The target is protein translocase subunit SecB from Geobacteraceae.

Target sequence: MANENYEFQFIDFRIVSSNFNIKLEKEFDSSKLTETAVNFAMKHDFVAESKKLQLFMKVDIGGADLPFTLSIEGGALFAFSHPIDDTNAFRKIAEINCAAIAFPYLREAVADIIRRGGYPPLHLPSVNFVDMYKRNHPEEVQA

Starting antibody Fv, with each chain numbered sequentially: VH: QVQLQESGPGLVKPSETLSLTCAVSGHSIDKYFYWGWIRQPPGRGLEWIGSINVLEFTPTNPSLKSRATISVDTSKNQFSLKLNSVTAADTAVYYCARDNYSYDYFDYWGQGTLVTVSS VL: DIQLTQSPSFLSASVGDRVTIICRASQGIYKYLAWYQQKPGKAPKLLIYAADYLQSGVPSRFSGSGSGTEFTLTISSLQPEDFATYYCQQSKSYPWTFGQGTKVEIK

This is the structural model for those sequences.
């Protein structure tokens, strides 16, 4: 995916924070857990001295039709082989390649926490990180 | 073109509740954005009050969290702010704005409405 | 909370001047900074997001740079319509915060 200047290694994934709240009076209808009940966001921070990327990924699950709200933020750590010399190429690698590697860990954490609440384990829908990148960077698409 | 327009009373008595509504046109209130309230006291800087998305997540400035309630009505394409127990310090121009979720910048703003807290 | 401090707070300049405004953050915010222009009686207008992306419809004389704790807004050749107050805003972590503003006036 990346050229030799952007070789990287996935190091670790951790849950940074979570907030899970159950609406005890509300019945669960799993047909209501759709794309519209889920929102996903990410941010990253690169430390040039250590060549480490911290990728933060957040999922919000909620809406009036669900018997719970869940907000989970996960942090993934990646080590890069070389300094970054092209900010836009780096943004693509962070928000597409690194995101795709880290996402399954976040998906597992979501399913695990929902199961702990007594609900069936639910898996996040697939995310097209290329499409998400294009939506988040409209100036690059137009250029 | 996305347009936002604030509405509500311009004068509120101390200890009462400030209540504002933002009408959104040219774009449906959807999950891809937060919808925020920012205020500016006369001659002063900008303060983010809080935001809301259609999933009912409402990040709110801790300085105002005990008094501020933000809500959304997708059927009317509107979102609202209630600020309880107001004082003269709450006198400001109140803006509603769309938060572009990816980098959390405010790309569209309403024109602003001055709310004065006075006896 | 992440505090943003702008310098200078006030700047007097002539049409055609290069103007530079600095925003300093109390902790690292990487590239999560936006710049706004506000004219008297008007809402703020977005100029720059993600430190260096120019918002659609903003003249190319505006540019942003920086990362971490220090950021710069540059106006390469000041125009009459650019006399305004400029604000930076961080979006690294809640609550979102703004700088105190830089007022650019006619010399």
């Amino acid at each position: 995916m990346a050229n030799e200047n952007y070789e990287f290694q996935f190091i670790d994934f951790r849950i940074v924070s979570s907030n899970f709240n159950i609406k005890l009076e509300k019945e669960f209808d799993s047909s209501k857990l759709t794309e519209t009940a889920v929102n996903f966001a990410m941010k990253h921070d690169f430390v040039a001295e250590s060549k480490k990327l911290q990728l933060f990924m957040k999922v919000d699950i909620g809406g009036a039709d669900l018997p719970f709200t869940l907000s989970i933020e996960g942090g993934a750590l990646f080590a890069f082989s070389h300094p970054i010399d092209d900010t836009n190429a780096f943004r693509k690698i962070a928000e597409i390649n690194c995101a795709a590697i880290a996402f399954p860990y976040l998906r597992e954490a979501v399913a695990d926490i929902i199961r702990r609440g007594g609900y069936p384990p639910l898996h996040l829908p697939s995310v097209n990180f290329v499409d998400m990148y294009k939506r988040n960077h409209p100036e690059e698409v137009q250029a | 073109q996305v347009q936002l327009q604030e509405s509500g009373p311009g004068l509120v008595k101390p200890s009462e509740t400030l209540s504002l509504t933002c009408a959104v046109s040219g774009h449906s209130i959807d999950k891809y954005f937060y919808w925020g309230w920012i205020r500016q006291p006369p001659g002063r800087g900008l303060e983010w009050i809080g935001s809301i998305n259609v999933l009912e997540f409402t990040p709110t400035n801790p300085s105002l969290k005990s008094r501020a309630t933000i809500s959304v009505d997708t059927s009317k394409n509107q979102f609202s702010l209630k600020l309880n127990s107001v004082t003269a310090a709450d006198t400001a121009v109140y803006y509603c704005a769309r938060d572009n979720y990816s980098y959390d910048y405010f790309d569209y703003w309403g024109q602003g409405t001055l709310v004065t807290v006075s006896s | 909370d992440i505090q943003l401090t702008q310098s200078p707070s006030f700047l007097s300049a002539s049409v055609g001047d290069r103007v530079t405004i600095i925003c300093r953050a109390s902790q690292g915010i990487y590239k999560y900074l936006a710049w706004y222009q506000q004219k008297p009686g008007k809402a703020p207008k977005l100029l720059i997001y993600a430190a260096d992306y120019l918002q659609s419809g903003v003249p190319s004389r505006f540019s942003g740079s920086g990362s971490g704790t220090e950021f710069t807004l540059t106006i390469s050749s000041l125009q009459p319509e650019d006399f305004a107050t400029y604000y930076c805003q961080q979006s690294k972590s809640y609550p979102w915060t703004f700088g105190q503003g830089t007022k650019v006036e006619i010399k």

Every structure and binding outcome here is a computational prediction, not a measurement.

Step 1, light Y32H in CDR-L1, yields a binder predicted to grip the target less firmly than the starting design, our reference. Like tyrosine, histidine lies against target K43 and hydrogen-bonds to the H44 backbone, and it adds a bond to target D45. However, light Y53 loses its bond to target H137. An extra hydrogen bond need not mean a net gain.

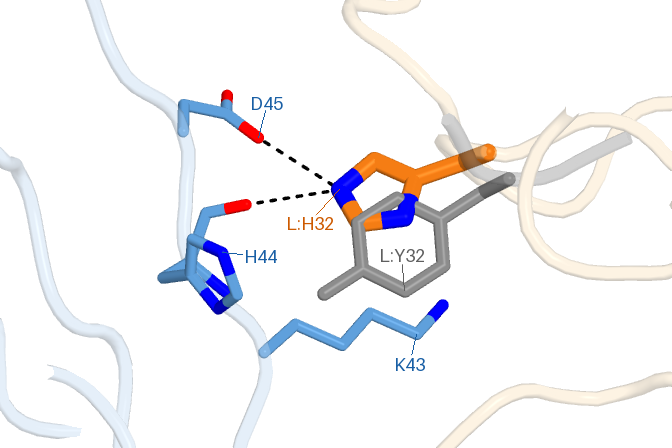
Light Y32H beside target K43, H44 and D45, with the old side chain gray, the new one orange and target residues blue. Throughout, dashed lines are the polar contacts of just the one model drawn; the text goes by what most predictions agree on, which may be fewer bonds.

Should light Y30N be adopted in step 2, the target is expected to be held far more weakly. This CDR-L1 tyrosine covers target H44 and D45. Asparagine bonds to D45 but leaves H44, and bonds to target R91 and H137 disappear elsewhere. A small amide seems a poor substitute for a broad ring.

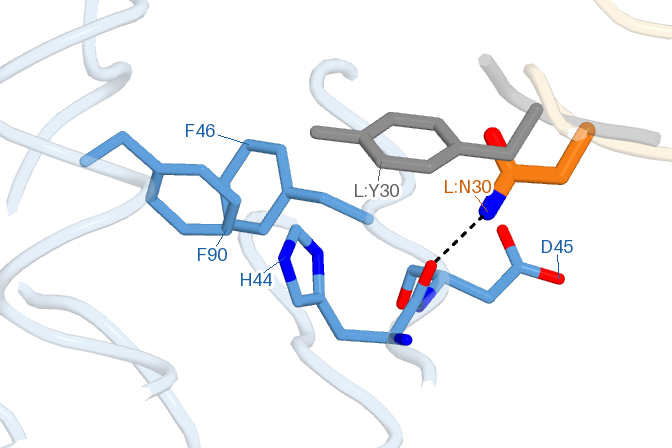
Light Y30N with target H44, D45, F46 and F90.

Step 3 introduces light Y32E + K92W and sharply decreases predicted affinity. It removes the ring against target K43 and the CDR-L3 salt bridge to target D45. Glutamate might also repel D45, but the variant cannot be placed reliably, and neither replacement can be blamed alone.

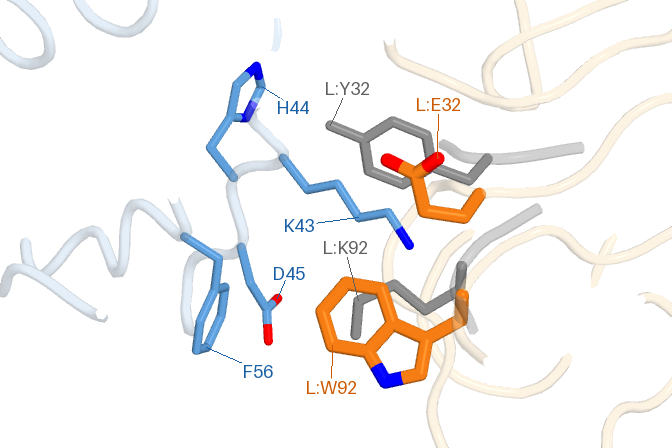
Light Y32E + K92W with target K43, H44, D45 and F56.

For step 4, heavy S102D, the prediction is a large loss of affinity. The CDR-H3 serine rests against target N136. Burying a charged carboxylate there could be costly, although no dependable pose emerges to support that idea.

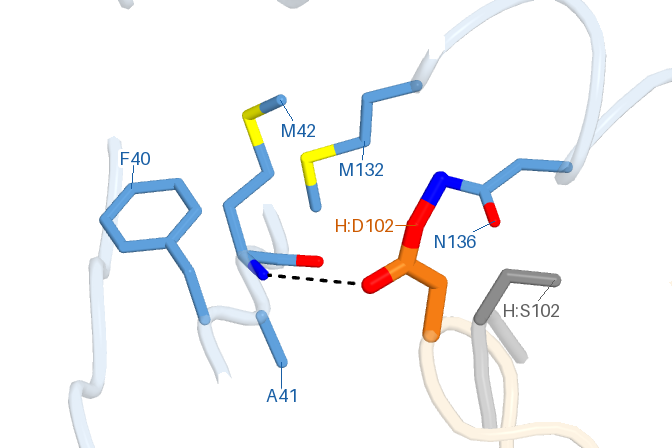
Heavy S102D among target A41, M42, M132 and N136.

The computed verdict on step 5, heavy L55K + light S56K, is much worse binding. The CDR-H2 leucine lies across target A37, V38, N39, D60 and G62, whereas the CDR-L2 serine only grazes target E139. Disturbed leucine packing is a plausible cause, but the replacements come together and the new arrangement is uncertain.

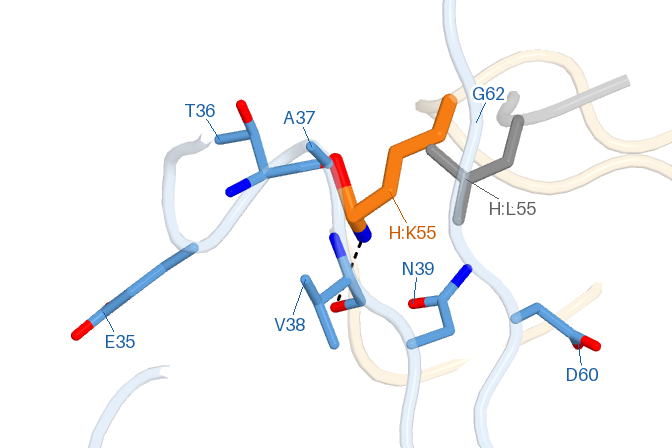
Heavy L55K with target A37, V38, N39, D60 and G62.

Step 6, light Y49G, gives a binder modelled to grip far less firmly than the reference. This framework tyrosine both touches and hydrogen-bonds to target E139. Glycine, with no side chain, keeps no stable contact, and the salt bridge from light K92 to target D45 also goes. Framework residues can evidently belong to the binding surface.

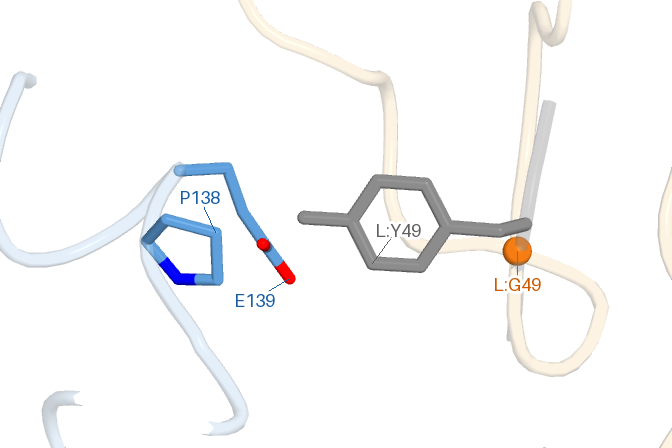
Light Y49G near target P138 and E139.

With light W96Y in step 7, the predicted hold on the target is much weaker. The CDR-L3 tryptophan only brushes target K43 and the variant has no trustworthy pose, so contacts do not explain the loss. The larger ring may support neighbouring binder loops.

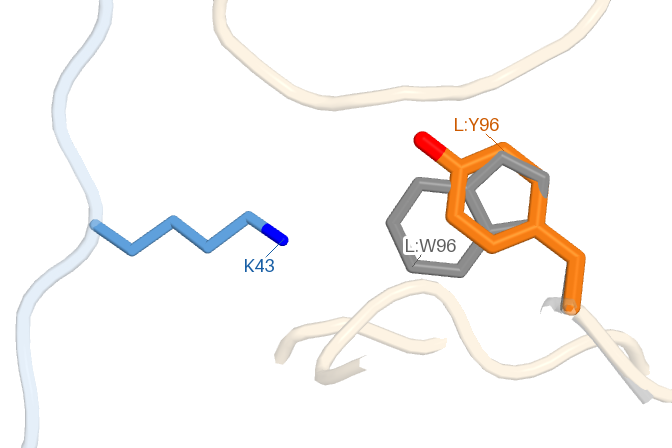
Light W96Y beside target K43.

Introducing heavy N53R + S102A in step 8 greatly lowers computed affinity. Heavy N53 in CDR-H2 sits just within reach of target N39 and D60, and heavy S102 meets target N136. Arginine may crowd its site, while alanine gives up a hydroxyl. The effects cannot be separated, and the binding geometry is unresolved.

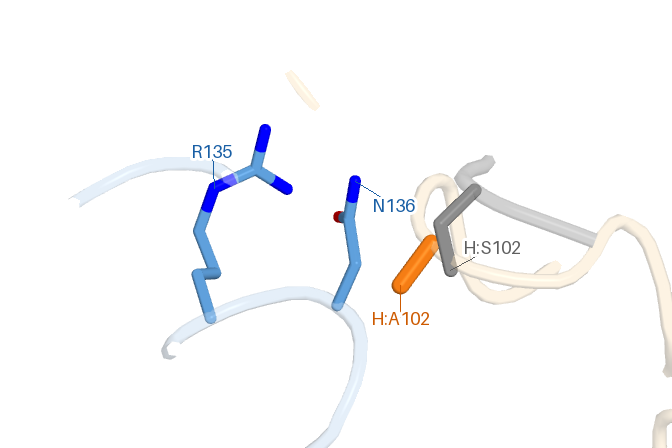
Heavy S102A near target R135 and N136, with the variant laid onto the earlier design's pose.

Step 9 is heavy L55R, and the predicted outcome is a steep loss of affinity. Arginine could in principle pair with target D60, yet no convincing complex results. As with lysine, a long charged side chain probably fits poorly where leucine covers target A37, V38 and G62.

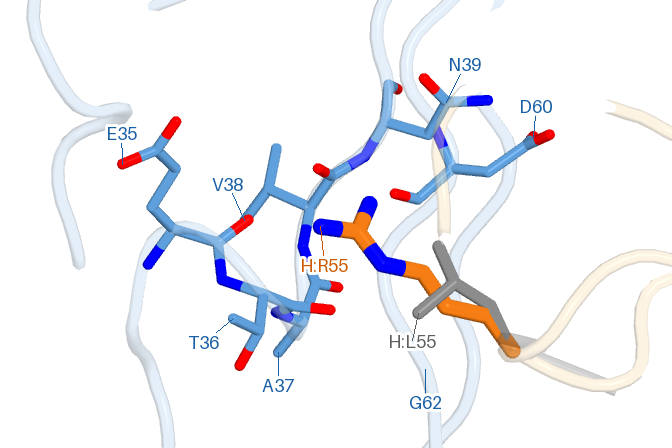
Heavy L55R near target A37, V38, D60 and G62, with the variant laid onto the earlier design's pose.

In step 10, heavy Y32W + Y101N, modelled binding worsens. Tryptophan in CDR-H1 preserves the contact with target R135. Asparagine in CDR-H3 keeps a bond to target N39 and adds one to the F40 backbone, but loses the bond to target D60 and the ring's packing along N39, F40 and A41. That loss is the likelier cause, though it is not tested alone.

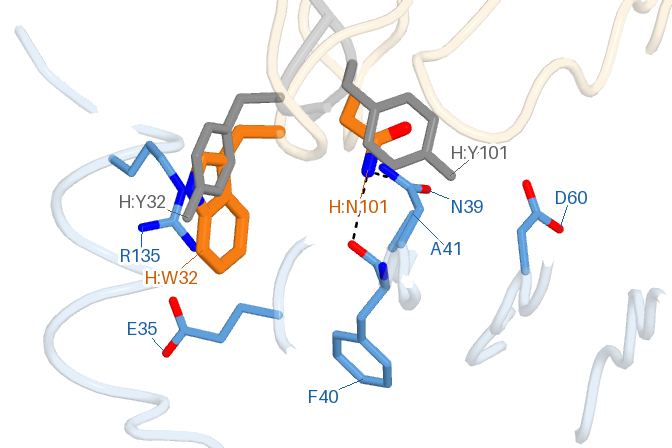
Heavy Y32W + Y101N with target N39, F40, A41, D60 and R135.

Step 11, light K31S + K92R, yields a binder predicted to grip more firmly than the reference. Light K31 in CDR-L1 puts a positive charge near target R91. Serine removes that charge and bonds to target D45 through both backbone and side chain. Arginine at light 92 gives up the D45 salt bridge and only skims target K43.

Elsewhere, heavy K31 and F57 gain packing, while heavy D104 loses its bridge to target K43. Relief of repulsion and the new serine bonds plausibly explain the gain, but neither replacement is isolated. Both are carried forward in the new reference.

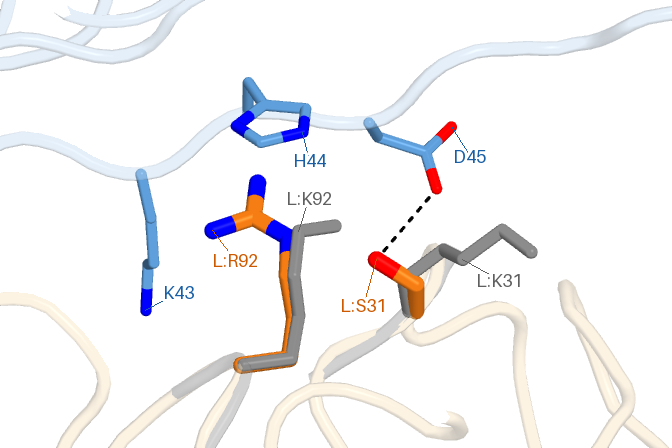
Light K31S + K92R with target K43, H44 and D45, the old binder laid onto the new pose.

Should light S56L be adopted in step 12, the target is expected to be held far more weakly. The serine now rests on target E139, and leucine does too, so contacts leave the drop unexplained. A hydrophobic group may simply be unwelcome beside a carboxylate.

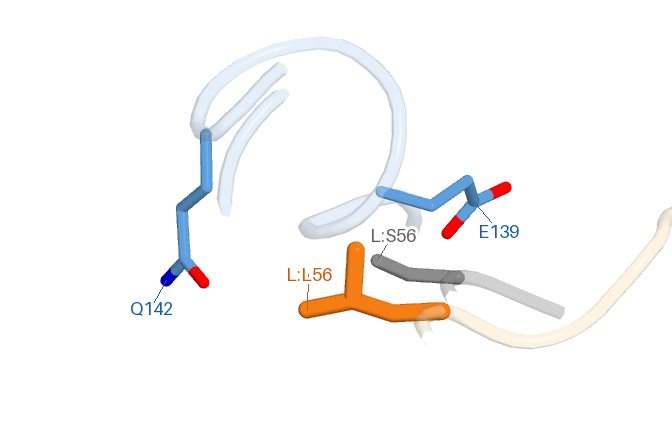
Light S56L beside target E139 and Q142.

Step 13 introduces heavy L55W + S102Y, and predicted affinity falls sharply. Tryptophan spreads over more of the target but lacks leucine's backbone bond to target G63. Tyrosine reaches target E95 and M132 but forfeits the bonds serine now makes to target N136 and the M42 backbone. Heavy Y103 also loses its bonds to target H44. Together, the bulkier residues seem to disrupt well-placed hydrogen bonds.

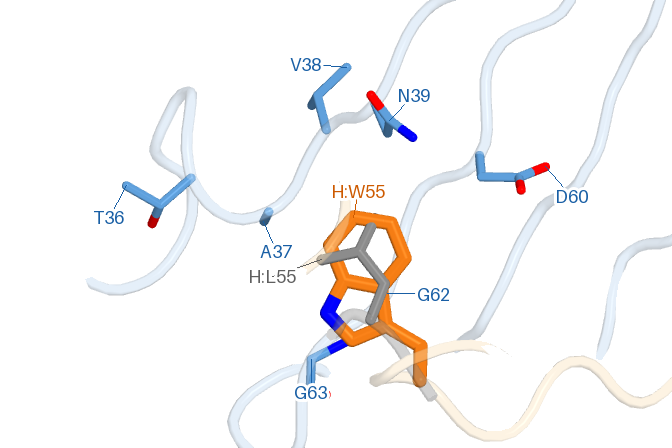
Heavy L55W with target A37, V38, N39, D60, G62 and G63.

For step 14, heavy L55N, a large loss of affinity is predicted. Asparagine is close to leucine in size but polar. Its contacts shrink to target A37, including a bond to that backbone, and the binder shifts position. This suggests that the site needs hydrophobic character as well as a suitable size.

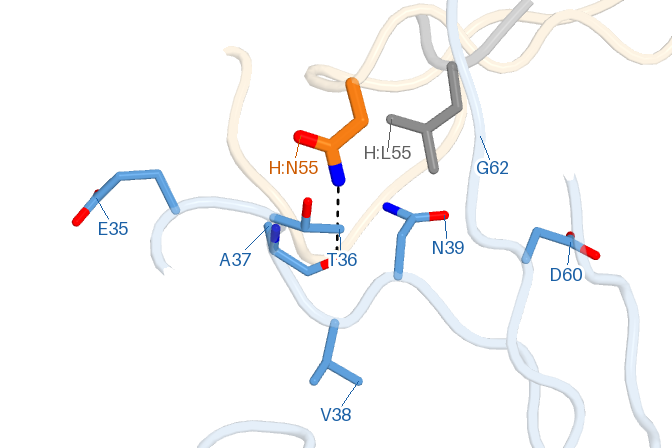
Heavy L55N with target A37, V38, N39, D60 and G62.

The computed verdict on step 15, heavy P59Y, is much poorer binding. This CDR-H2 proline has no lasting contact with the target, and the variant's placement is uncertain, so contacts offer no explanation. Proline's rigidity may help position heavy L55 and F57.

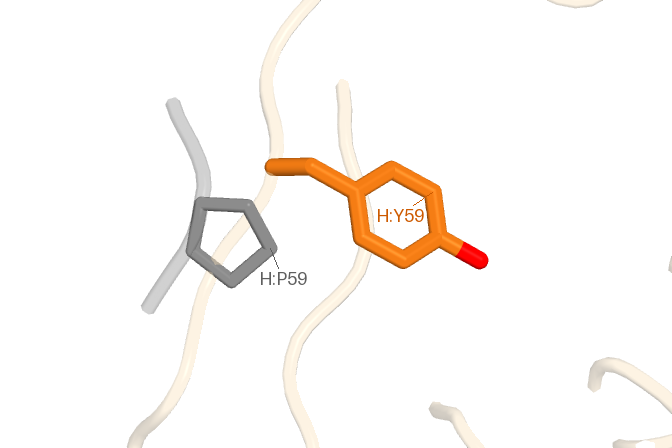
Heavy P59Y, with no target residue close enough to be drawn.

Step 16, light Y32F, gives a binder modelled to grip more firmly than the reference. By now the tyrosine lies against target K43, H44 and F56 without its original hydrogen bond. Phenylalanine keeps that packing and sheds a hydroxyl that may be costly to bury. Light R92 also gains contact with target F56 and a salt bridge to target E73, and heavy F57 reaches target S71. The replacement joins the reference.

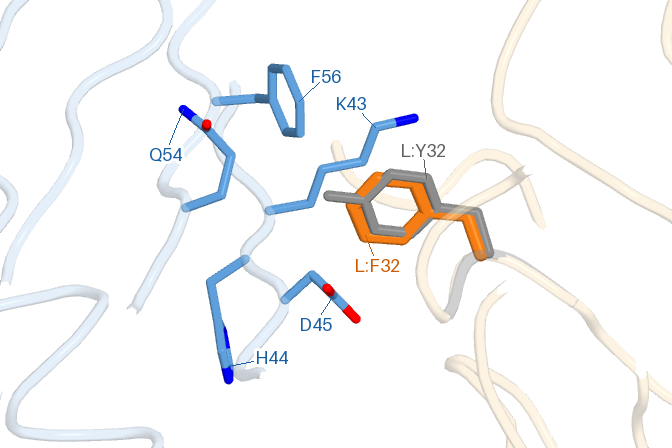
Light Y32F among target K43, H44, D45, Q54 and F56.

With heavy Y103I in step 17, the target is predicted to be held more weakly. This CDR-H3 tyrosine fits against target K43, E95 and H137 and hydrogen-bonds to target H44 and E95. Isoleucine, shorter and without a hydroxyl, maintains none of this. New salt bridges from heavy D104 to target K43 and K58 apparently fail to compensate.

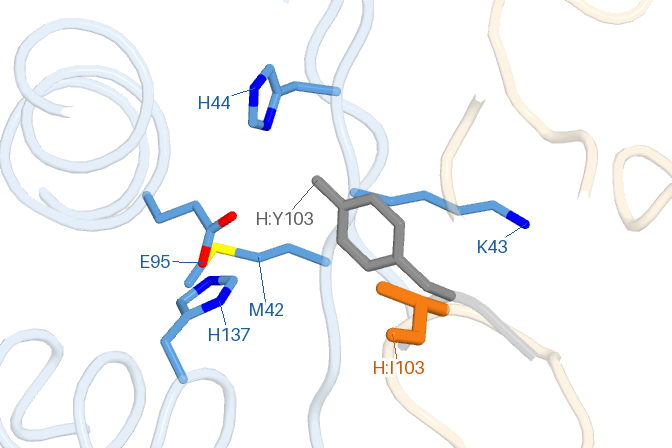
Heavy Y103I with target K43, H44, E95 and H137.

The best design overall carries light K31S + Y32F + K92R. It is predicted to bind far better than the start, and its interface is modelled with confidence.

Final sequence: VH: QVQLQESGPGLVKPSETLSLTCAVSGHSIDKYFYWGWIRQPPGRGLEWIGSINVLEFTPTNPSLKSRATISVDTSKNQFSLKLNSVTAADTAVYYCARDNYSYDYFDYWGQGTLVTVSS VL: DIQLTQSPSFLSASVGDRVTIICRASQGIYSFLAWYQQKPGKAPKLLIYAADYLQSGVPSRFSGSGSGTEFTLTISSLQPEDFATYYCQQSRSYPWTFGQGTKVEIK

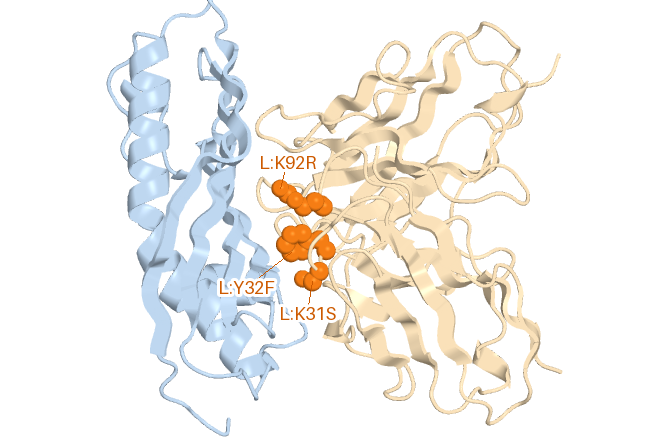
The whole final complex, with the target pale blue, the binder pale orange and the side chains that differ from the start as orange spheres.

On the heavy chain, the predictions favor a medium-sized hydrophobic leucine at 55 against target A37, V38 and G62, with heavy F57 packing nearby. They favor tyrosines at heavy 101 and 103, whose rings cover the target strand from N39 to K43 while bonding to target D60, H44 and E95. Between them, a small neutral serine at heavy 102 bonds to target M42 and N136.

On the light chain, they favor tyrosine at 30 and phenylalanine at 32 around target K43 to D45 and F56, plus the framework tyrosine at 49. Light S31 and R92 are favored as a pair, meeting target D45 and E73 respectively. Heavy P59 and light S56 and W96 are best retained despite little or no target contact.

The predictions argue against charged or polar residues at heavy 55, against trading interface rings for small side chains, and probably against extra bulk at heavy 55 and 102 or positive charge near target R91. Added contacts count for little when they displace well-fitted ones.